Substitutions in a minibinder against D-sedoheptulose-7-phosphate isomerase

The target is D-sedoheptulose-7-phosphate isomerase from Bacillaceae, and the binder is a 63-residue miniprotein. All structures and binding outcomes here are computed, and none is measured.

Target sequence: MVSIKPRVEDSLSILIERFPRLKSCVYELTRAYEMMLTSFENGGKLLVGGNGGSASDAEHIVAELMKSFGKERRISMQERDKFLHLLGKSGAQLVDKLEGSLPAISLNSTTSLLTAIANDIDYSMVFAQQVYGLGKPGDVLLLISTSGNSQNIIQAAQVGKVKGLATILLTGDSGGEAASIVDLSLKIPASSTFEIQEMHIAVYHQLCLWLENAFFFKD

Starting design: GDDDLVDLLIEALRNGKFEPAYDVLERYANGDDDDDDDDDDDDDDDREQKRELAARLLRIFRR

Co-folded model of the target and the binder:
């Protein structure tokens, strides 16, 4: 069988060739990877959120973790046998359509909840309330904010810290107030919002590729 | 700093599909850097960061 995935070393080289400025972020990138890896290995989950374009990034990350991204994540034969045993032939057909998954939830995806929190409490609490309700020790909170100064990001970081989640901020050059709160900041060395957001995509693609490789394609 | 190790790694990966990149990472992870005249003996934190980065990258690439 010929592997069609790029070598995991190659993806880092490609990232830095495309965005040389991201060389300064590689150390923090490896730390973010290890925090997320440890969480998933111990049965934790990722909570991820952001505003505006960063809300789209949060939902994008969920899709890259919850189903195949760089390579097809086939279900193990052991798991397939469980579907066949309990559900028969239709169970085998069902599992053949499933893909390996890492648990992730976007804090941006439940519109009714967002409007209820904003209307009944305060818009600054739209992420913090969800972190409080969903977050457990061993989970990871990834906040995406180009400025690091949005109040709903700051309050989510504070609640994540109190609830014992590992907290990561994907941000811009300064990191803002949120950077002083979270456990780890990935600070993109750019000042314009669109440059930061473009490089955010490259960074979280790299994280997701490394995690996919670690859980679904290593011996 | 860390940029120097990343530069060396990227250069090794470009020059060969073989293990010069792993050789660089193993030297830094084990603390086997040279004591040549461009070494900054005043910054043990920088040396430790490079060691940690190299060790982490080895874990990522070998998993």
């Amino acid at each position: 069988m010929v592997s069609i995935k790029p070598r995991v070393e190659d993806s880092l080289s490609i990232l830095i060739e495309r965005f040389p400025r991201l060389k300064s972020c590689v150390y923090e990138l490896t730390r973010a990877y290890e925090m997320m890896l440890t969480s998933f290995e111990n049965g934790g989950k990722l909570l991820v959120g952001g505003n505006g374009g960063s809300a789209s990034d949060a939902e994008h990350i969920v899709a890259e973790l919850m189903k195949s991204f760089g390579k097809e994540r086939r279900i193990s034969m052991q798991e397939r046998d469980k579907f066949l045993h309990l559900l028969g032939k239709s169970g085998a057909q069902l599992v053949d359509k499933l893909e390996g998954s890492l648990p992730a939830i976007s804090l941006n995806s439940t519109t009714s909840l967002l409007t209820a929190i904003a209307n009944d409490i305060d818009y600054s609490m739209v992420f913090a309330q969800q972190v409080y309700g969903l977050g457990k020790p061993g989970d990871v909170l990834l906040l995406i904010s180009t400025s690091g100064n949005s109040q709903n990001i700051i309050q989510a970081a504070q609640v994540g810290k109190v609830k014992g989640l590992a907290t990561i901020l994907l941000t811009g050059d300064s990191g803002g107030e949120a950077a002083s709160i979270v456990d780890l900041s990935l600070k993109i060395p750019a000042s314009s919002t669109f440059e930061i957001q473009e490089m955010h995509i490259a960074v979280y693609h790299q994280l997701c590729l490394w995690l996919e490789n670690a859980f679904f394609f290593k011996d | 700093g860390d940029d120097d190790l990343v530069d060396l790694l990227i250069e090794a990966l470009r020059n060969g599909k073989f293990e010069p990149a792993y050789d660089v990472l193993e030297r830094y992870a084990n603390g086997d850097d040279d004591d040549d005249d461009d070494d900054d003996d005043d910054d043990d934190d920088d040396r430790e960061q490079k060691r940690e980065l190299a060790a982490r990258l080895l874990r990522i690439f070998r998993r």

The binder lies against a mostly helical face of the target. From its first helix, V6, I10 and L13 cover a strip formed by target E9, S13, I16, K23 and V26, while D7 makes a salt bridge with K23. Y22, in the second helix, hydrogen-bonds to target E9. The third helix runs from target Y27 past T30 and E34 to W210, and the binder's tail reaches target L37 and E41. Each variant is compared with the parent sequence, meaning the best design up to that point.

1. The substitution F61->H alters a third-helix residue whose ring rests against target V8 and E9 and whose backbone hydrogen-bonds to K218. In this variant, predicted recognition of the target is poorer, and the parent stays. No reliable binding arrangement emerges. Histidine is smaller and more polar than phenylalanine, so it probably makes a poorer partner for the nonpolar V8.

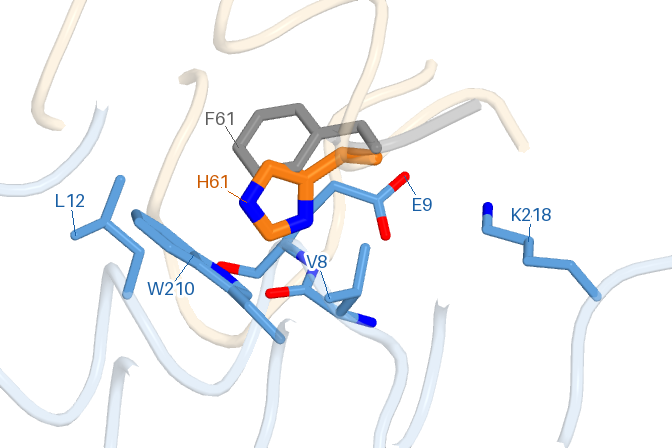
F61->H is overlaid on the parent's pose near target V8, E9 and K218, with the old side chain gray, the new one orange and target residues blue. Dashes in these pictures mark polar contacts in a single prediction; the text counts only contacts that most of the models share.

2. R56->W and L57->Q change neighbors in the third helix. R56 lies across target Y27, T30, R31 and E34, hydrogen-bonding to Y27 and pairing with E34, while L57 touches T30. Our calculations indicate that the pair disfavors complex formation, and it is dropped. The binder cannot be placed with confidence. A bulky indole may fit badly, or glutamine may spoil a nonpolar contact; this variant cannot distinguish the two.

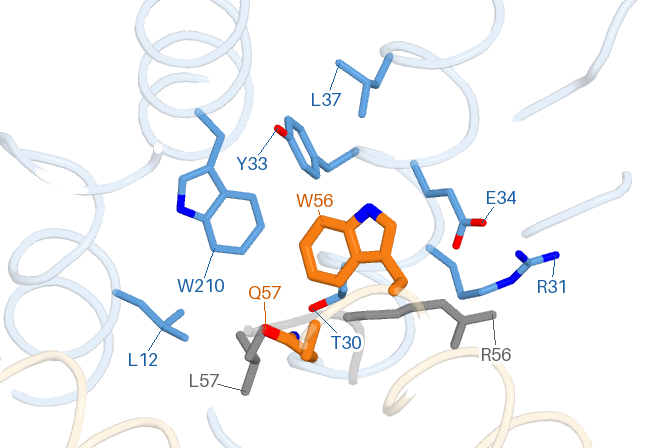
R56->W and L57->Q are shown with target T30, R31, E34 and W210.

3. R14->Y and R63->K come together. R14, in the first helix, grazes target E17, and the terminal R63 lies against L37 and forms a salt bridge with E41. Predicted binding goes down, so the parent is kept. The pose is uncertain. Tyrosine removes a positive charge near E17, and lysine has less reach than arginine, but neither can be blamed individually.

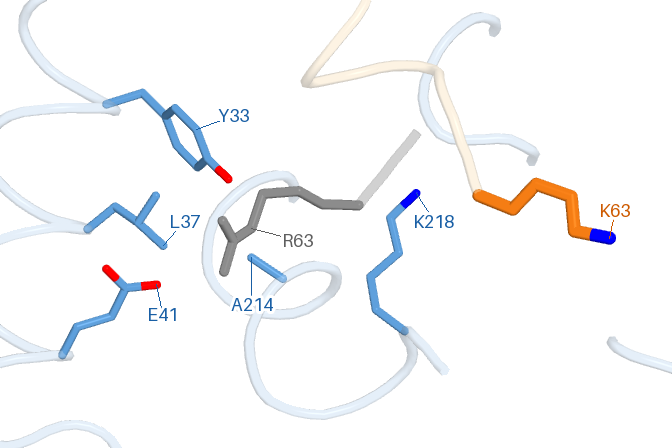
R63->K is overlaid on the parent's pose near target L37, E41 and K218.

4. This variant combines E52->F, R62->N and R63->E. In the third helix, E52 hydrogen-bonds to target Y27 and R62 only brushes K218; R63 pairs with E41. The computed effect on binding is a reduction, and all three are discarded. No dependable pose is found. Glutamate at 63 would be expected to repel E41, although the other changes may also contribute.

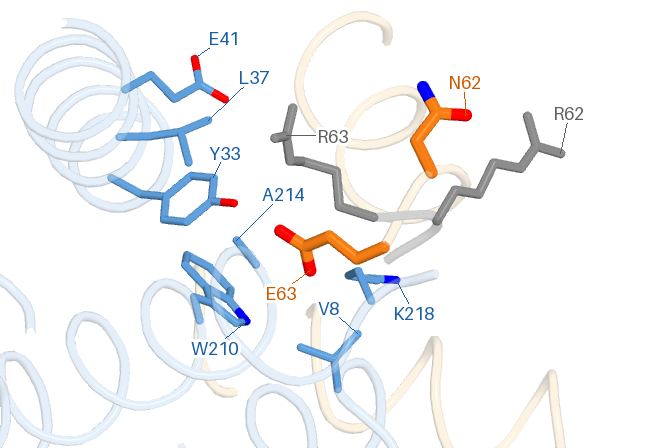
R63->E and R62->N are overlaid on the parent's pose near target L37, E41 and K218.

5. Q49->R replaces a third-helix glutamine that makes only slight contact with target Y27. It leaves the design a stronger predicted binder and enters the parent sequence. R49 lies against Y27 and forms a salt bridge with target E28. Arginine probably suits the site because its long chain can cover the ring while its charged tip reaches the carboxylate.

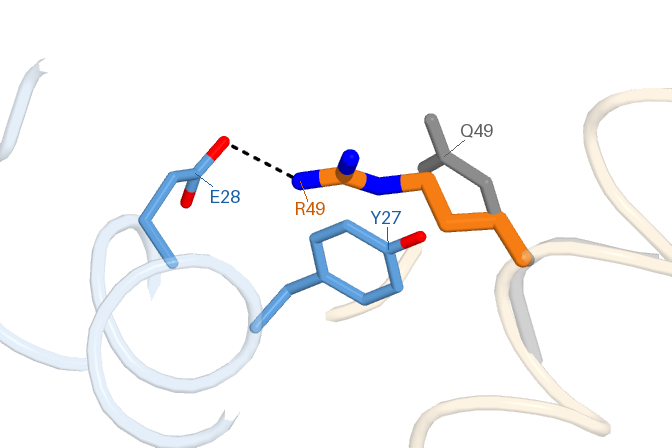
Q49->R is shown with target Y27 and E28.

6. L53->H alters a third-helix leucine seated against target V26 and Y27. Modelled binding of the mutant is greatly diminished, and leucine stays. The complex no longer has a trustworthy pose. A flat, polar imidazole is presumably a poor match for this nonpolar patch.

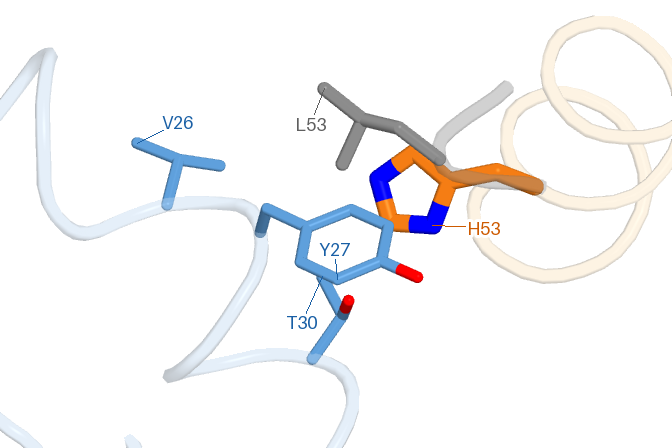
L53->H is overlaid on the parent's pose near target V26, Y27 and T30.

7. R47->K changes a third-helix residue with no persistent target contact. In this variant, predicted recognition is intact, and the parent is unchanged. K47 also stays clear of the target, although binder L53 gains a contact with T30. A swap that preserves charge away from the interface would be expected to matter little.

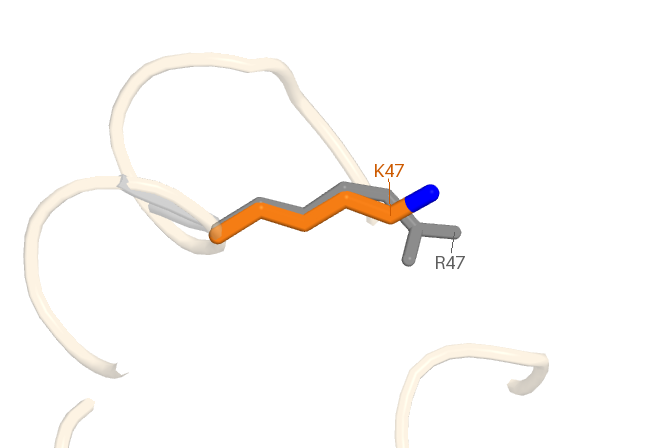
R47->K is shown with no target residue close enough to draw.

8. R56->M replaces the arginine spanning target Y27, T30, R31 and E34, which pairs with E34 but sits close to the like charge of R31. Our calculations indicate that this favors complex formation, and it is carried forward. M56 touches the same residues without the salt bridge, and target T30 gains binder L53 as a contact while losing I60. Relief of repulsion from R31 probably outweighs the lost ion pair. Methionine is also slender and flexible, unlike the tryptophan of variant 2.

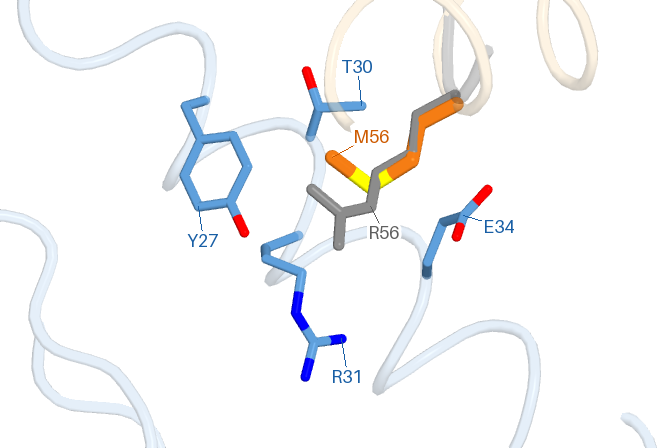
R56->M is shown with target Y27, T30, R31 and E34.

9. R49->G removes the side chain that covers target Y27 and pairs with E28. Predicted binding falls sharply, so arginine is retained. G49 hardly reaches Y27, the salt bridge is gone, and binder L57 loses touch with T30. Losing arginine's contacts is the likely cause, perhaps compounded by glycine's tendency to destabilize helices.

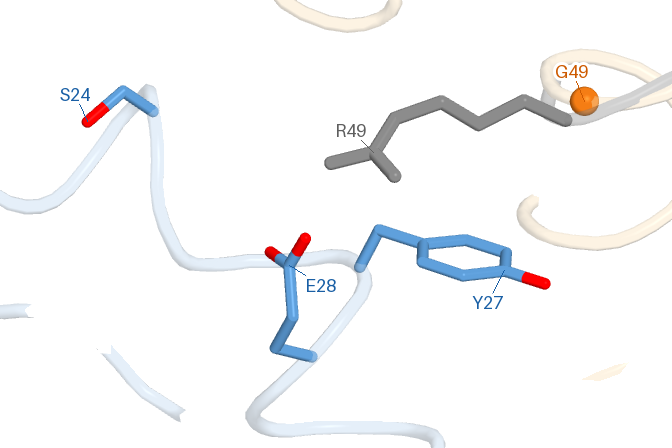
R49->G is shown with target S24, Y27 and E28.

10. D2->R is paired with F61->G. D2, in the opening loop, skims target K23 and Y27, while F61 rests against V8 and E9. The computed effect is a large reduction in binding, and the pair is rejected. No convincing pose remains. Losing the ring is a plausible cause, consistent with variant 1, but arginine could also repel K23.

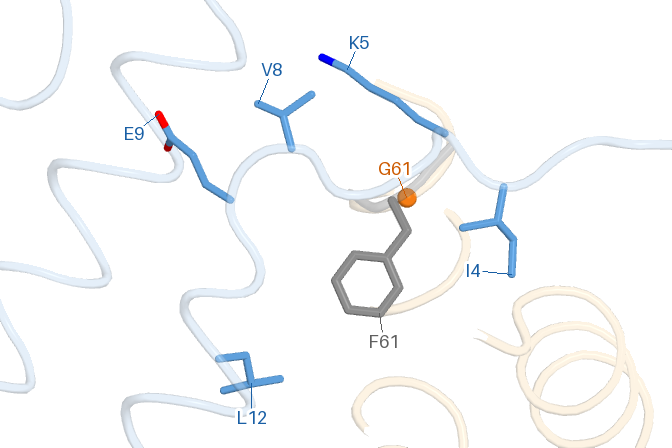
F61->G is shown with target V8, E9 and L12.

11. D3->E, I10->V and R14->K all fall in the first helix. D3 lightly touches target K23 and S24, I10 lies against S13 and I16, and R14 now forms a salt bridge with E17. The trio leaves the design a stronger predicted binder and joins the parent sequence. E3 makes fuller contact with K23 and S24, V10 keeps the same partners, and K14 touches E17 without the salt bridge. Elsewhere, binder L57 loses target T30, and binder R63 loses a contact with K218. Glutamate's extra reach may help, but the credit belongs to the set.

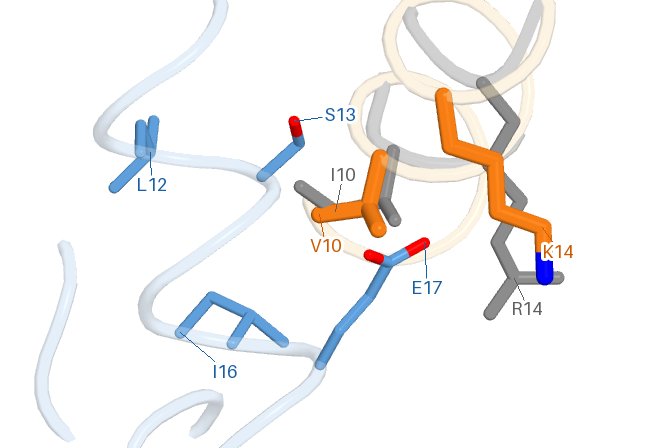
I10->V and R14->K are shown with target S13, I16 and E17.

12. L53->S changes the leucine that now contacts target V26, Y27 and T30. Modelled binding of the mutant is much diminished, and it is set aside. S53 retains only a glancing contact with Y27. Binder D7, E52 and L57 gain contacts with target K23, Y27 and T30, respectively, but these evidently do not compensate. Together with histidine, serine suggests that this site needs nonpolar bulk.

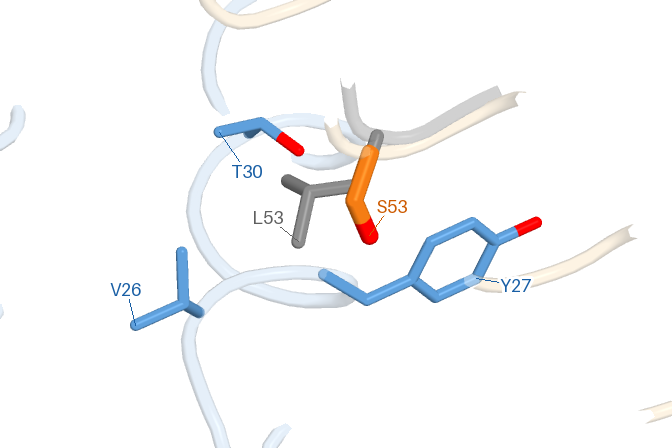
L53->S is shown with target V26, Y27 and T30.

13. L13->I and P20->R are introduced together. L13, in the first helix, touches target E9 and S13; P20, in the second, has no lasting target contact. In this variant, predicted recognition is better, and both are adopted. I13 keeps the same partners, and R20 remains off the interface. Binder K14 gains a salt bridge with E17, while F18 loses contact with target D10. Replacing proline may steady the helix, or isoleucine may fit better, but the contacts do not settle the question.

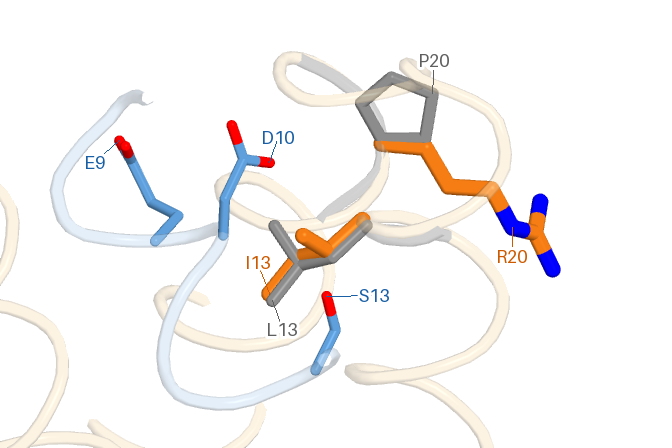
L13->I and P20->R are shown with target E9, D10 and S13.

14. D37->T falls in the binder's long acidic loop, at a position without steady target contact. Our calculations indicate that it is neutral toward complex formation, and the parent stands. Threonine makes no lasting contact either, which probably explains the tolerance.

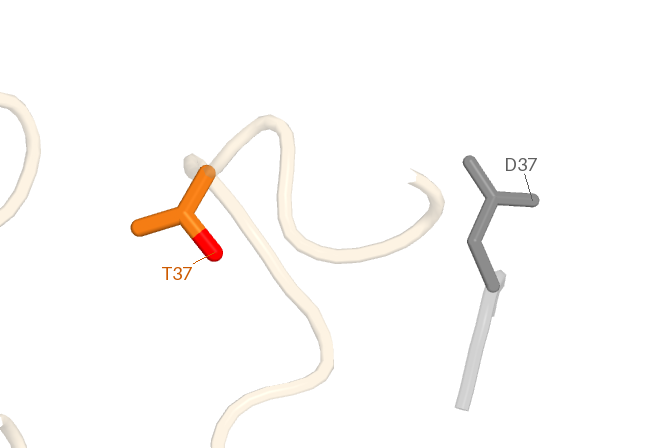
D37->T is shown with the parent overlaid on the new pose and no target residue close enough to draw.

15. R47->K is tried on the current parent, where R47 still lies off the interface. Predicted binding stays put, and arginine remains. Lysine again finds no regular partner, suggesting that either basic residue serves here.

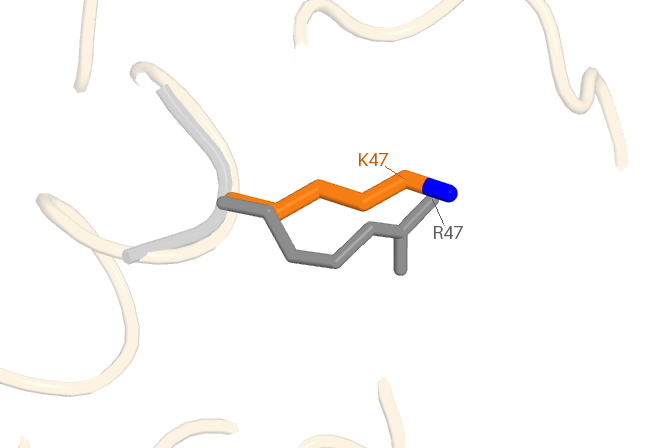
R47->K is shown without any target residue in drawing range.

16. I60->T alters a third-helix residue resting against target Y33 and W210. The computed effect on binding is neutral, and the substitution is not taken up. T60 keeps both contacts, while binder L57 replaces L53 against target T30. Threonine shares isoleucine's branched shape, and its methyl group may be enough for these rings.

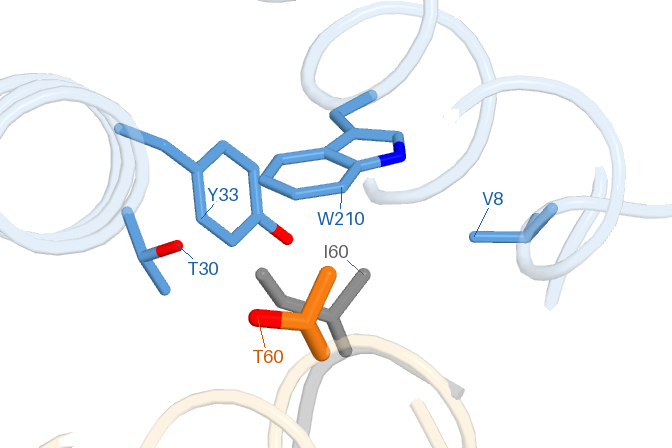
I60->T is shown with target T30, Y33 and W210.

17. F18->Q accompanies E52->F. F18, in the second helix, lies against target R7 and E9, and E52 hydrogen-bonds to Y27. The pair leaves the design a weaker predicted binder and is not kept. Q18 retains its partners, and F52 trades the hydrogen bond for contact with Y27 and R31. Binder M56 shifts from Y27 and R31 toward Y33, L57 gains T30, and R59 loses its salt bridge with E34. The new ring may displace M56, but its effect is not isolated.

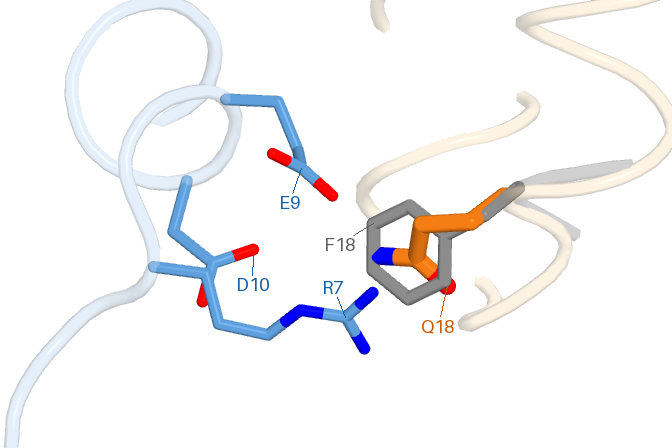
F18->Q is shown with target R7, E9 and D10.

The best design is variant 13, which carries D3->E, I10->V, L13->I, R14->K, P20->R, Q49->R and R56->M. Its predicted binding is far better than that of the start, and its interface is modelled with confidence.

Final design: GDEDLVDLLVEAIKNGKFERAYDVLERYANGDDDDDDDDDDDDDDDRERKRELAAMLLRIFRR

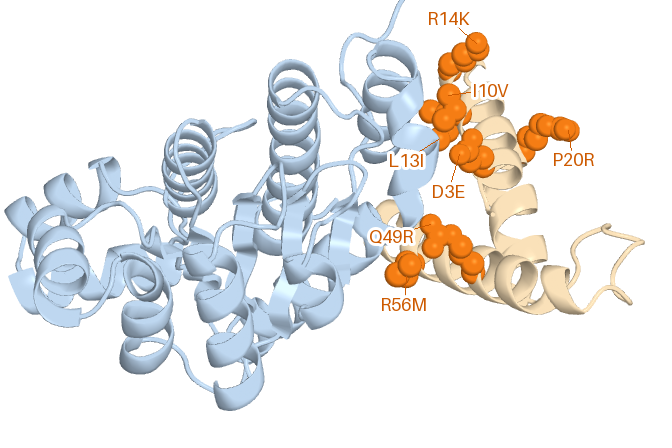
The final complex shows the target in pale blue, the binder in pale orange and the side chains that differ from the start as orange spheres.

The predictions favor a binder whose third helix covers target V26, Y27 and T30 with nonpolar side chains and pairs charges around them. The clearest preferences are arginine at binder position 49, reaching E28; leucine at 53; and a flexible, uncharged methionine at 56, beside R31. Phenylalanine is favored at 61, near target E9, while position 60 accepts isoleucine or threonine against Y33 and W210.

With less direct support, the predictions favor branched nonpolar residues at binder positions 10 and 13, acidic residues at 3 and 7 facing target K23, and basic residues at 14, 59 and 63 facing E17, E34 and E41. Positions 37 and 47 tolerate the changes tried. The substitutions to avoid are polar residues at 53, glycine at 49 and histidine at 61. Glycine at 61, phenylalanine at 52 and replacements of R63 are also suspect, though they appear only in combinations.